# Substitutions in an antibody Fv against a YlxR domain-containing protein

The target was a YlxR domain-containing protein from a Poribacteria bacterium.

Target sequence, possibly a single domain of the protein: MKLLKDVIRTCIGCRGKFSQKTLLRFVCQKNETLRIDNRRRLHGRGAYVCRSQPCIQKAFKAPRRINSLLRVQLTNEVIEPFEKVLLQWTEKSAGTTGKKEELS

Starting Fv, with heavy chain (HC) and light chain (LC) each numbered sequentially: VH: EVQLVQSGAEVKKPGSSVKVSCKASGYTFIFYIMHWVRQAPGQGLEWIGEINGLYDDIKYNQKFKDRATLTVDKSTSTAYMELSSLRSEDTAVYYCAREPIMGADNKFDVWGQGTLVTVSS VL: DIQMTQSPSSVSASVGDRVTITCKASQSVDDDLAWYQQKPGKSPKLLIYKGSTLQSGVPSRFSDSGSGTDFTLTISSLQPEDFATYFCQQLYSDPYTFGGGTKVEIK

Predicted complex (target, then binder):
């Protein structure tokens, strides 16, 4: 069996439904810190967002939605630095993946 | 070019310690977990532990928890593994290997060249 | 600890042969399984991850099937450069354990 059945999750940015493995998962630890959990090793409620700057930006413009989904009350001092890490990562990934579509 | 370049071979006496370095280049260091794996001559691979520079987390294989110490220097993109109280059974090639944090794919995609540590009287 | 049992421990094969290597986990690892190739004196090289995805630059003659506990690496037509030792690794739960290896030798 070469294809595994994918779990479908909703991106909190664009509200689209996608395979869990295409999304970035994050959780809140100890009601205090956000952590990336793409390896699915942390227990608790997860939030999912597309690995794209527009979806990340949209998701983090509504911190009340993040807090409601994760059942926590995080402040901007926690949320904003986490968003910046995610945005930095997508910027670095876009720059390092290169573009091949113009070659054919 | 993504590279992990390890320090040179070491010969050690039983009871001493060794510290192996792994210098990363060609990528953003904190977006990858650094793992350490060893291979005794003619044997399989054994996971020692991991260090996550993004969150400053460390996990050890229970077998090594009391003797292994993993550290990183983010400013030089270098990971270190120290193993203390060396025994002849610790003779092995020691590898560093990276794993993406931000991707959905669990894999050790780039490995260092290995560092032979020989423990003999 | 999740134990990874790999078989056979060695196989003699000729160029052009189909080679299959099995890896069995002591409990489900979902699709968190990787395969590596290691040549003498060299570090391991990633071939396949997440149970079926081929790493960039790896020839299409390498494939994987399975999920949960039973996984199979297949080399559809063995080439001279494929004589090596192959390892599976589970990445589901630490310690991230490896199979014992399968040495593929020239017949």
């Amino acid at each position: 069996m070469k294809l595994l059945k994918d779990v479908i999750r909703t991106c909190i940015g664009c509200r689209g439904k996608f395979s869990q493995k295409t999304l970035l998962r994050f959780v809140c630890q100890k009601n205090e810190t956000l952590r990336i959990d793409n390896r699915r090793r942390l227990h608790g409620r997860g939030a999912y967002v597309c690995r794209s700057q527009p979806c990340i930006q949209k998701a983090f413009k509504a911190p009340r939605r993040i807090n409601s989904l994760l059942r926590v009350q995080l402040t901007n001092e926690v949320i904003e630095p986490f968003e910046k890490v995610l945005l930095q990562w997508t910027e670095k990934s876009a720059g390092t993946t290169g573009k091949k579509e113009e070659l054919s | 070019e993504v590279q992990l370049v390890q320090s040179g071979a070491e010969v050690k006496k039983p009871g001493s310690s060794v510290k192996v370095s792994c210098k990363a280049s060609g990528y953003t260091f904190i977006f990858y977990i650094m793992h350490w794996v060893r291979q005794a001559p003619g044997q399989g691979l054994e996971w020692i532990g991991e260090i996550n520079g993004l969150y400053d987390d460390i996990k050890y294989n229970q077998k090594f928890k009391d003797r292994a110490t993993l550290t990183v220097d983010k400013s030089t993109s270098t990971a270190y593994m120290e193993l203390s109280s060396l025994r002849s059974e610790d003779t092995a090639v020691y590898y560093c290997a990276r794993e993406p944090i931000m991707g959905a794919d669990n894999k050790f995609d780039v490995w260092g060249q290995g560092t032979l540590v020989t423990v003999s009287s | 600890d999740i134990q990874m049992t790999q078989s056979p421990s060695s196989v003699s094969a000729s160029v052009g042969d189909r080679v299959t290597i099995t890896c069995k986990a002591s409990q489900s690892v979902d699709d968190d399984l990787a395969w590596y190739q290691q040549k003498p004196g060299k570090s391991p090289k990633l071939l396949i991850y997440k149970g079926s995805t081929l790493q960039s630059g790896v020839p299409s003659r390498f494939s994987d099937s399975g999920s949960g506990t039973d996984f199979t690496l297949t080399i559809s037509s063995l080439q001279p450069e494929d004589f090596a030792t192959y390892f599976c690794q589970q990445l589901y739960s630490d310690p991230y354990t490896f199979g014992g290896g399968t040495k593929v030798e020239i017949k």

All structures and effects on binding described here were predicted by computation, and none was measured.

## Trial 1: HC p.Asp105Pro

HC Asp105, in CDR-H3, had no stable contact with the target before it was replaced by proline. The variant came out far ahead of the starting Fv in the prediction and became the working design.

Pro105 rested against target Asn38 and Arg39, and the binding pose shifted. The backbone of HC Met102 gained a hydrogen bond to target Arg51, while HC Lys59 came near the similarly charged target Arg39 and HC Phe31 lost contact with target Lys92. Proline restricts the backbone, so it may have held the loop in a suitable shape while adding a surface for packing.

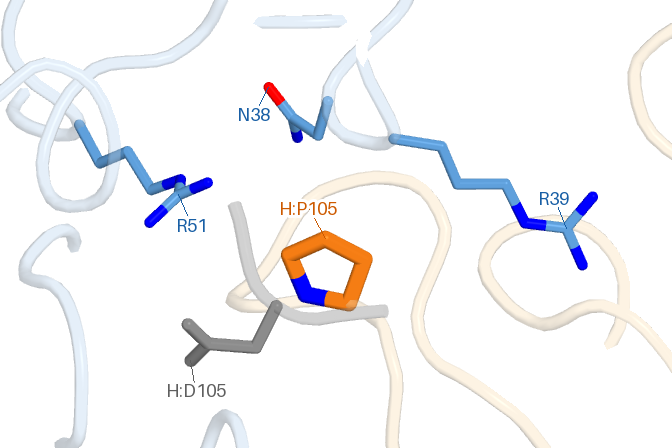
HC p.Asp105Pro is shown with the old side chain in gray, the new one in orange, and target Asn38, Arg39 and Arg51 in blue. These views use one predicted model apiece and draw its polar contacts as dashes; the text follows the consensus of the predictions, so the two can differ.

## Trial 2: LC p.Gln55Tyr

Tyrosine replaced LC Gln55, a CDR-L2 residue that made no lasting contact with the target. The substitution was predicted to be harmless but no real help, and the working design kept glutamine.

Tyr55 did not engage the target either. An aromatic ring probably had little to offer without a surface to lie against.

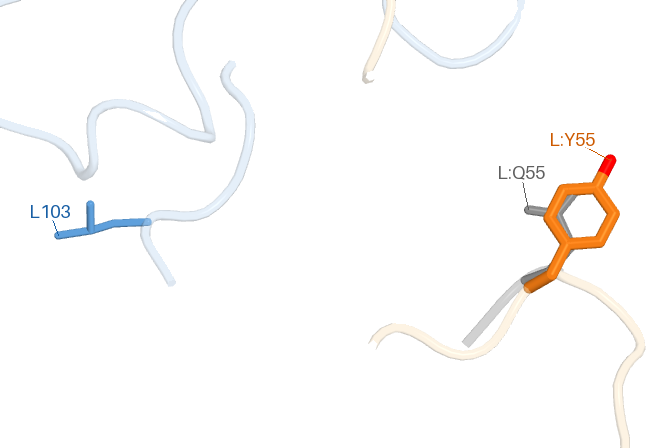
LC p.Gln55Tyr is shown with target Leu103.

## Trial 3: HC p.Thr28Ile

HC Thr28, in CDR-H1, only grazed Lys92 on a target helix. With isoleucine in its place, the prediction came out about level, so the working design was unchanged.

Ile28 packed against that lysine. Elsewhere, target Arg41 gained a hydrogen bond from LC Tyr96 and lost a salt bridge with LC Asp32. These changes may have offset one another, or packing against a flexible lysine may have been worth little.

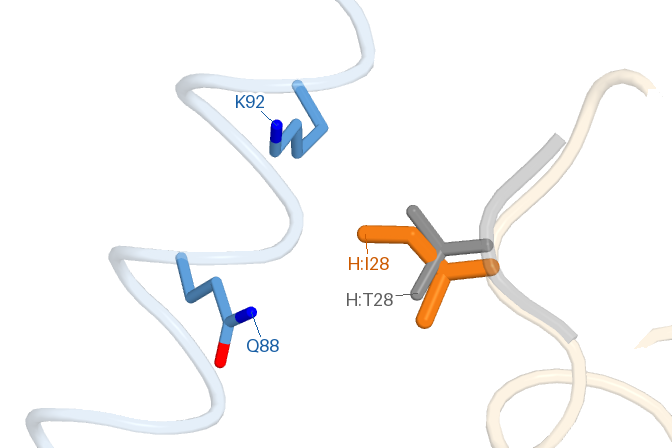
HC p.Thr28Ile is shown with target Gln88 and Lys92.

## Trial 4: HC p.Tyr32Ser

This trial put serine in place of HC Tyr32, a CDR-H1 residue that lightly touched target Glu101 and Glu102. The substitution was predicted to weaken binding greatly and was discarded.

Ser32 had no persistent target contact, but losing such faint contacts hardly explained so large an effect. One possibility was that the tyrosine ring supported the antibody's own loops in a way the much smaller serine could not.

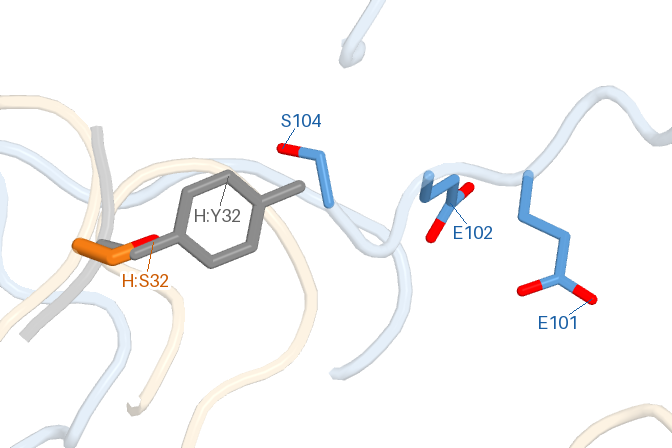
HC p.Tyr32Ser is shown with target Glu101, Glu102 and Ser104.

## Trial 5: HC p.Asp57Gln

HC Asp57, in CDR-H2, formed a salt bridge with Arg35 on a target strand. Exchanging it for glutamine left the variant far behind in the prediction, and aspartate stayed.

The variant could not be placed reliably on the target, so its contacts were unknown. Glutamine can form hydrogen bonds, but it is longer than aspartate and uncharged. Loss of the charge pairing with the arginine was therefore a plausible, though uncertain, cause.

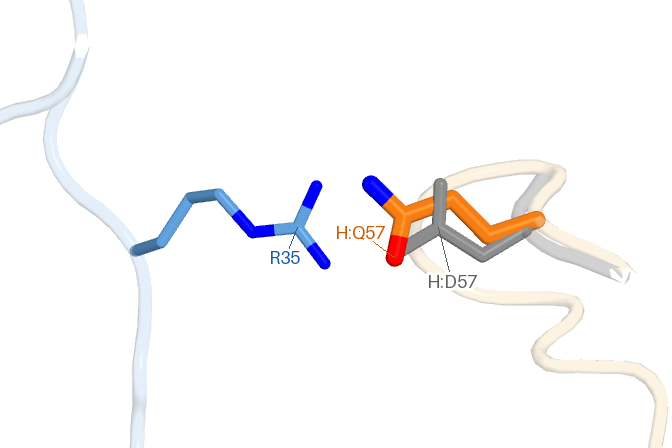
HC p.Asp57Gln is shown with target Arg35, with the variant overlaid on the working design's pose.

## Trial 6: LC p.Gln55His

LC Gln55, still without a steady partner on the target, was changed to histidine. Predicted binding was essentially unaltered, and the substitution was not adopted.

Like tyrosine before it, histidine found no stable contact. The similar results for these different side chains suggested that this CDR-L2 position contributed little to the interface.

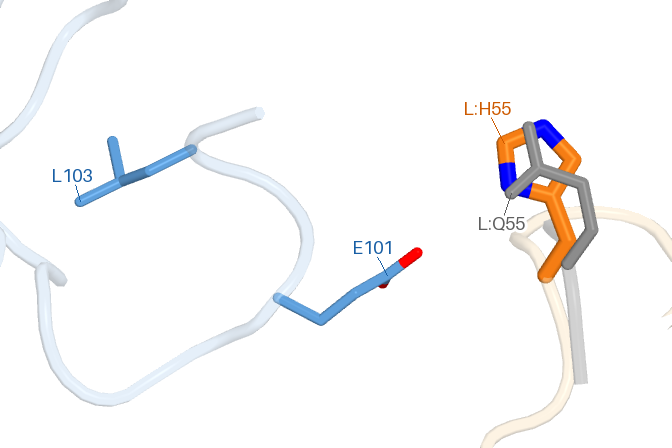
LC p.Gln55His is shown with target Glu101 and Leu103.

## Trial 7: HC p.Asn106Leu

In CDR-H3, HC Asn106 brushed Arg39 and Arg41, both in a target loop. Replacing it with leucine was predicted to strengthen binding, and Leu106 joined Pro105 in the working design.

The leucine packed against target Arg39. Although arginine has a charged tip, its hydrocarbon stem and flat guanidinium face can both lie against nonpolar groups. Leucine probably used such a surface better than the similarly sized but polar asparagine, while HC Glu50 and Glu99 balanced the charge.

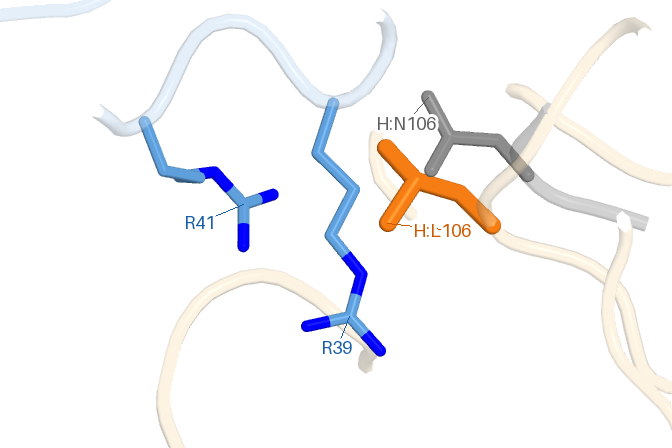
HC p.Asn106Leu is shown with target Arg39 and Arg41.

## Trial 8: HC p.Met102Phe

HC Met102, in CDR-H3, lay against target Ile36 and Trp89, and its backbone formed a hydrogen bond with target Asn38. Phenylalanine at this position came out neither ahead nor behind in the prediction, so methionine remained.

Phe102 kept those contacts, reached Val85 and Leu86 on the target helix, and added a backbone hydrogen bond to target Arg51. HC Phe31 also regained contact with target Lys92. This hydrophobic patch seemed to have room for a ring, but the extra contacts brought no clear advantage, perhaps because methionine already covered the part that mattered.

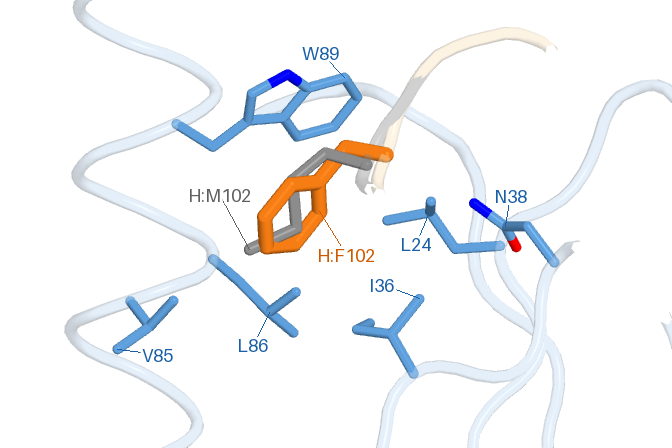
HC p.Met102Phe is shown with target Leu24, Ile36, Asn38, Val85, Leu86 and Trp89.

## Trial 9: LC p.Tyr96Phe

LC Tyr96, in CDR-L3, made only glancing contact with target Arg39 and Arg41 in the working design. Changing it to phenylalanine removed its hydroxyl group. This was predicted to be harmless, but it offered no gain and was not carried forward.

Phe96 settled against target Arg39. The hydroxyl appeared dispensable at this stage, or the ring's closer packing made up for its loss.

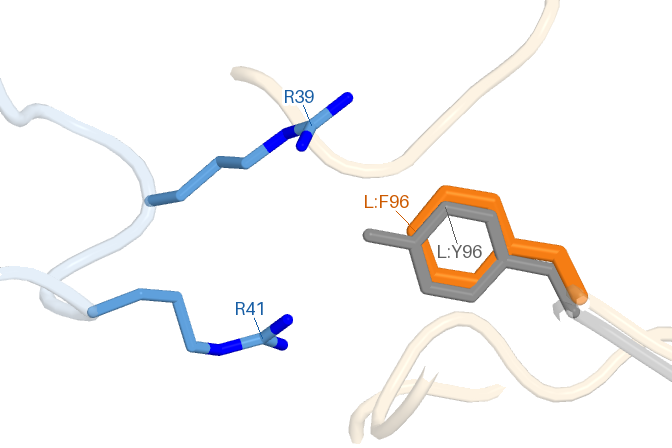
LC p.Tyr96Phe is shown with target Arg39 and Arg41.

## Trial 10: HC p.Leu106Gly

Glycine replaced HC Leu106, the CDR-H3 residue that had packed against target Arg39 since trial 7. The substitution was predicted to be very harmful, and the working design retained leucine.

Gly106 had no stable target contact, and HC Met102 lost its backbone hydrogen bond to target Asn38. New contacts elsewhere did not compensate: HC Phe31 met target Lys92, HC Leu54 met target Val85, and the HC Pro100 backbone formed a hydrogen bond with target Asn38. Glycine probably both removed useful packing and loosened the loop. Together with the asparagine comparison, this pointed to a preference for a substantial nonpolar side chain here.

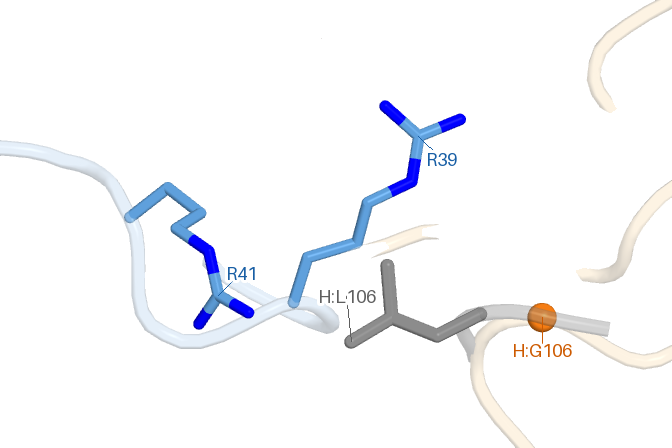
HC p.Leu106Gly is shown with target Arg39 and Arg41.

## Trial 11: HC p.Met102Leu

Leucine was tried in place of HC Met102, which touched target Ile36 and Trp89 with its side chain and target Asn38 with its backbone. The prediction put the two designs roughly on a par, and methionine was kept.

Leu102 reproduced both the packing and the backbone hydrogen bond. As with phenylalanine, the result suggested that hydrophobic bulk mattered more than methionine's sulfur or exact shape.

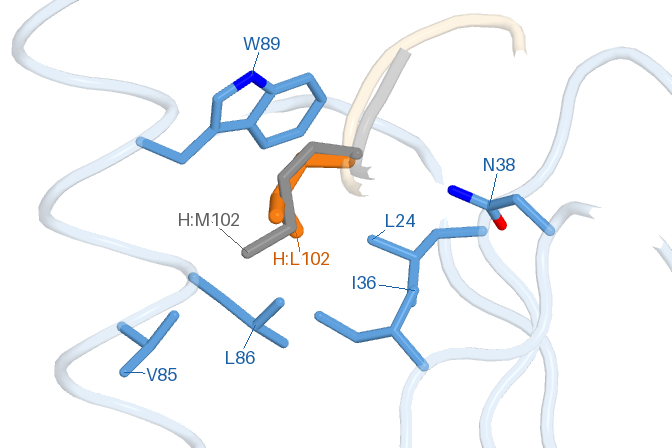
HC p.Met102Leu is shown with target Leu24, Ile36, Asn38, Val85, Leu86 and Trp89.

## Trial 12: HC p.His35Asp

HC His35, in CDR-H1, was in marginal contact with target Arg39 and was changed to aspartate. The variant came out behind in the prediction and was set aside.

Asp35 formed no salt bridge with the arginine, nor any other steady target contact. It may have been too short to reach, leaving an unpaired charge near a site already served by HC Glu50 and Glu99. Histidine may also have helped the antibody's internal packing.

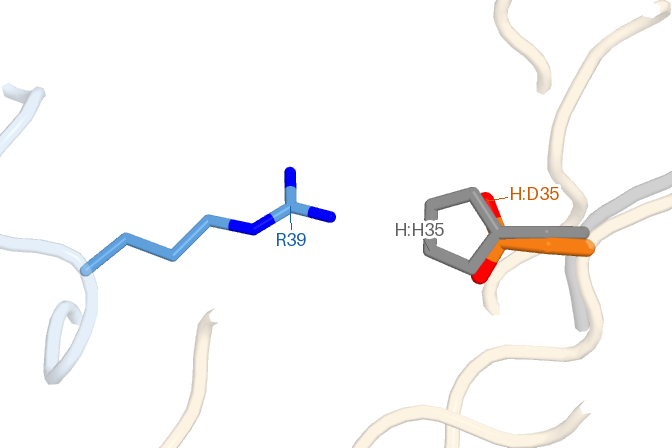
HC p.His35Asp is shown with target Arg39.

## Trial 13: HC p.Met102Thr

Threonine replaced HC Met102, which packed against Ile36 on the target strand and Trp89 on the target helix while its backbone bonded to target Asn38. The substitution was predicted to weaken binding, so the working design stayed as it was.

Thr102 kept the backbone bond, and it both touched and hydrogen-bonded to target Trp89, but it no longer packed against target Ile36. The new polar bond apparently could not replace the nonpolar coverage that methionine, leucine and phenylalanine all provided.

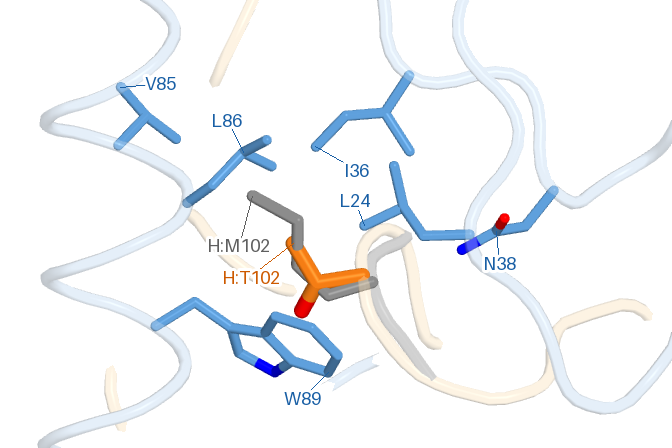
HC p.Met102Thr is shown with target Leu24, Ile36, Asn38, Val85, Leu86 and Trp89.

## Trial 14: HC p.Ile33Val

HC Ile33, a CDR-H1 residue that just reached target Arg39, was shortened to valine. The effect on binding was predicted to be negligible, and isoleucine was retained.

Val33 made the same light contact. Both residues are nonpolar and branch near the backbone, so the extra carbon of isoleucine probably did little here.

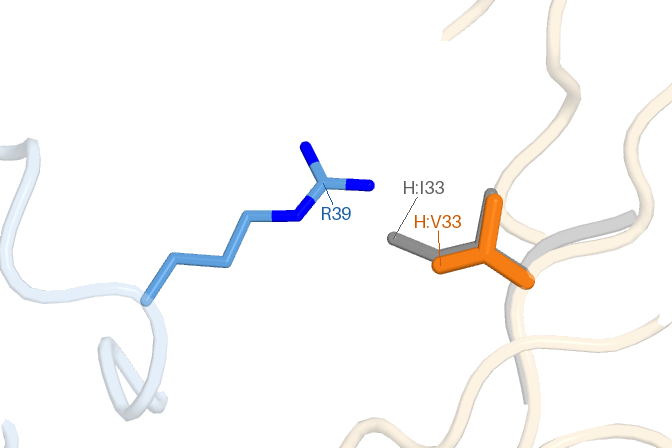
HC p.Ile33Val is shown with target Arg39.

## Trial 15: HC p.Met102Glu

HC Met102, with its packing against target Ile36 and Trp89 and its backbone bond to target Asn38, was exchanged for glutamate. The variant fell far behind in the prediction and was not kept.

The pose shifted, and HC Glu102 formed a salt bridge with target Arg51 while lying against target Leu24, Arg51 and Trp89. Its contacts with target Ile36 and Asn38 were gone. Stripping water from a carboxylate in largely hydrophobic surroundings probably cost more than the salt bridge returned.

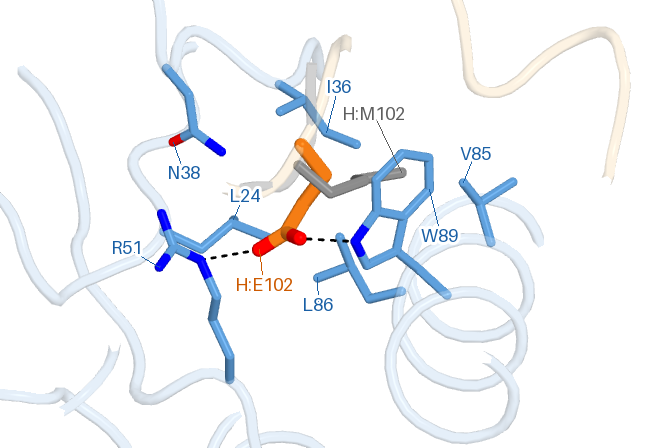
HC p.Met102Glu is shown with target Leu24, Ile36, Asn38, Arg51, Val85, Leu86 and Trp89.

## The resulting design

The best design overall carried HC p.Asp105Pro and HC p.Asn106Leu, with the LC unchanged. It came out far ahead of the starting Fv in the prediction.

Final sequence: VH: EVQLVQSGAEVKKPGSSVKVSCKASGYTFIFYIMHWVRQAPGQGLEWIGEINGLYDDIKYNQKFKDRATLTVDKSTSTAYMELSSLRSEDTAVYYCAREPIMGAPLKFDVWGQGTLVTVSS VL: DIQMTQSPSSVSASVGDRVTITCKASQSVDDDLAWYQQKPGKSPKLLIYKGSTLQSGVPSRFSDSGSGTDFTLTISSLQPEDFATYFCQQLYSDPYTFGGGTKVEIK

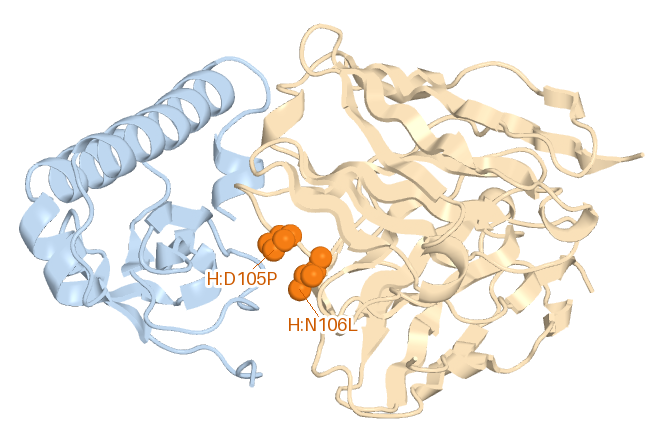
The whole final complex is shown with the target in pale blue, the binder in pale orange, and the side chains from HC p.Asp105Pro and HC p.Asn106Leu as orange spheres.

## What the predictions favored against this target

The predictions favored a binder that met the target's arginines with both charge and packing. In the final model, HC Glu50 and Glu99 paired with target Arg39, HC Asp57 with target Arg35, and LC Asp32 with target Arg41, which also bonded to the backbones of LC Leu91 and Tyr92. Of these acids only Asp57 was varied, and it was strongly preferred to glutamine. The gains came from CDR-H3 residues lying against target Arg39: a rigid proline at HC 105 and a nonpolar leucine at HC 106.

The patch around target Ile36 and Trp89 favored a sizable hydrophobic residue at HC 102, where methionine, leucine and phenylalanine served about equally. Aromatic residues also contributed in the model, though they were not varied: HC Phe31 against target Gln88 and Trp89, and HC Tyr55 against target Arg35 and Ile36. The backbones of HC Ile101 and Met102 held target Asn38.

The predictions argued against a small polar or acidic residue at HC 102, glycine at HC 106, aspartate at HC 35, and serine in place of HC Tyr32. The substitutions tried at HC 28, HC 33, LC 55 and LC 96 made little difference. Added contacts alone were a poor guide, since even a new hydrogen bond or salt bridge accompanied weaker predicted binding when it came at the expense of well-placed hydrophobic packing.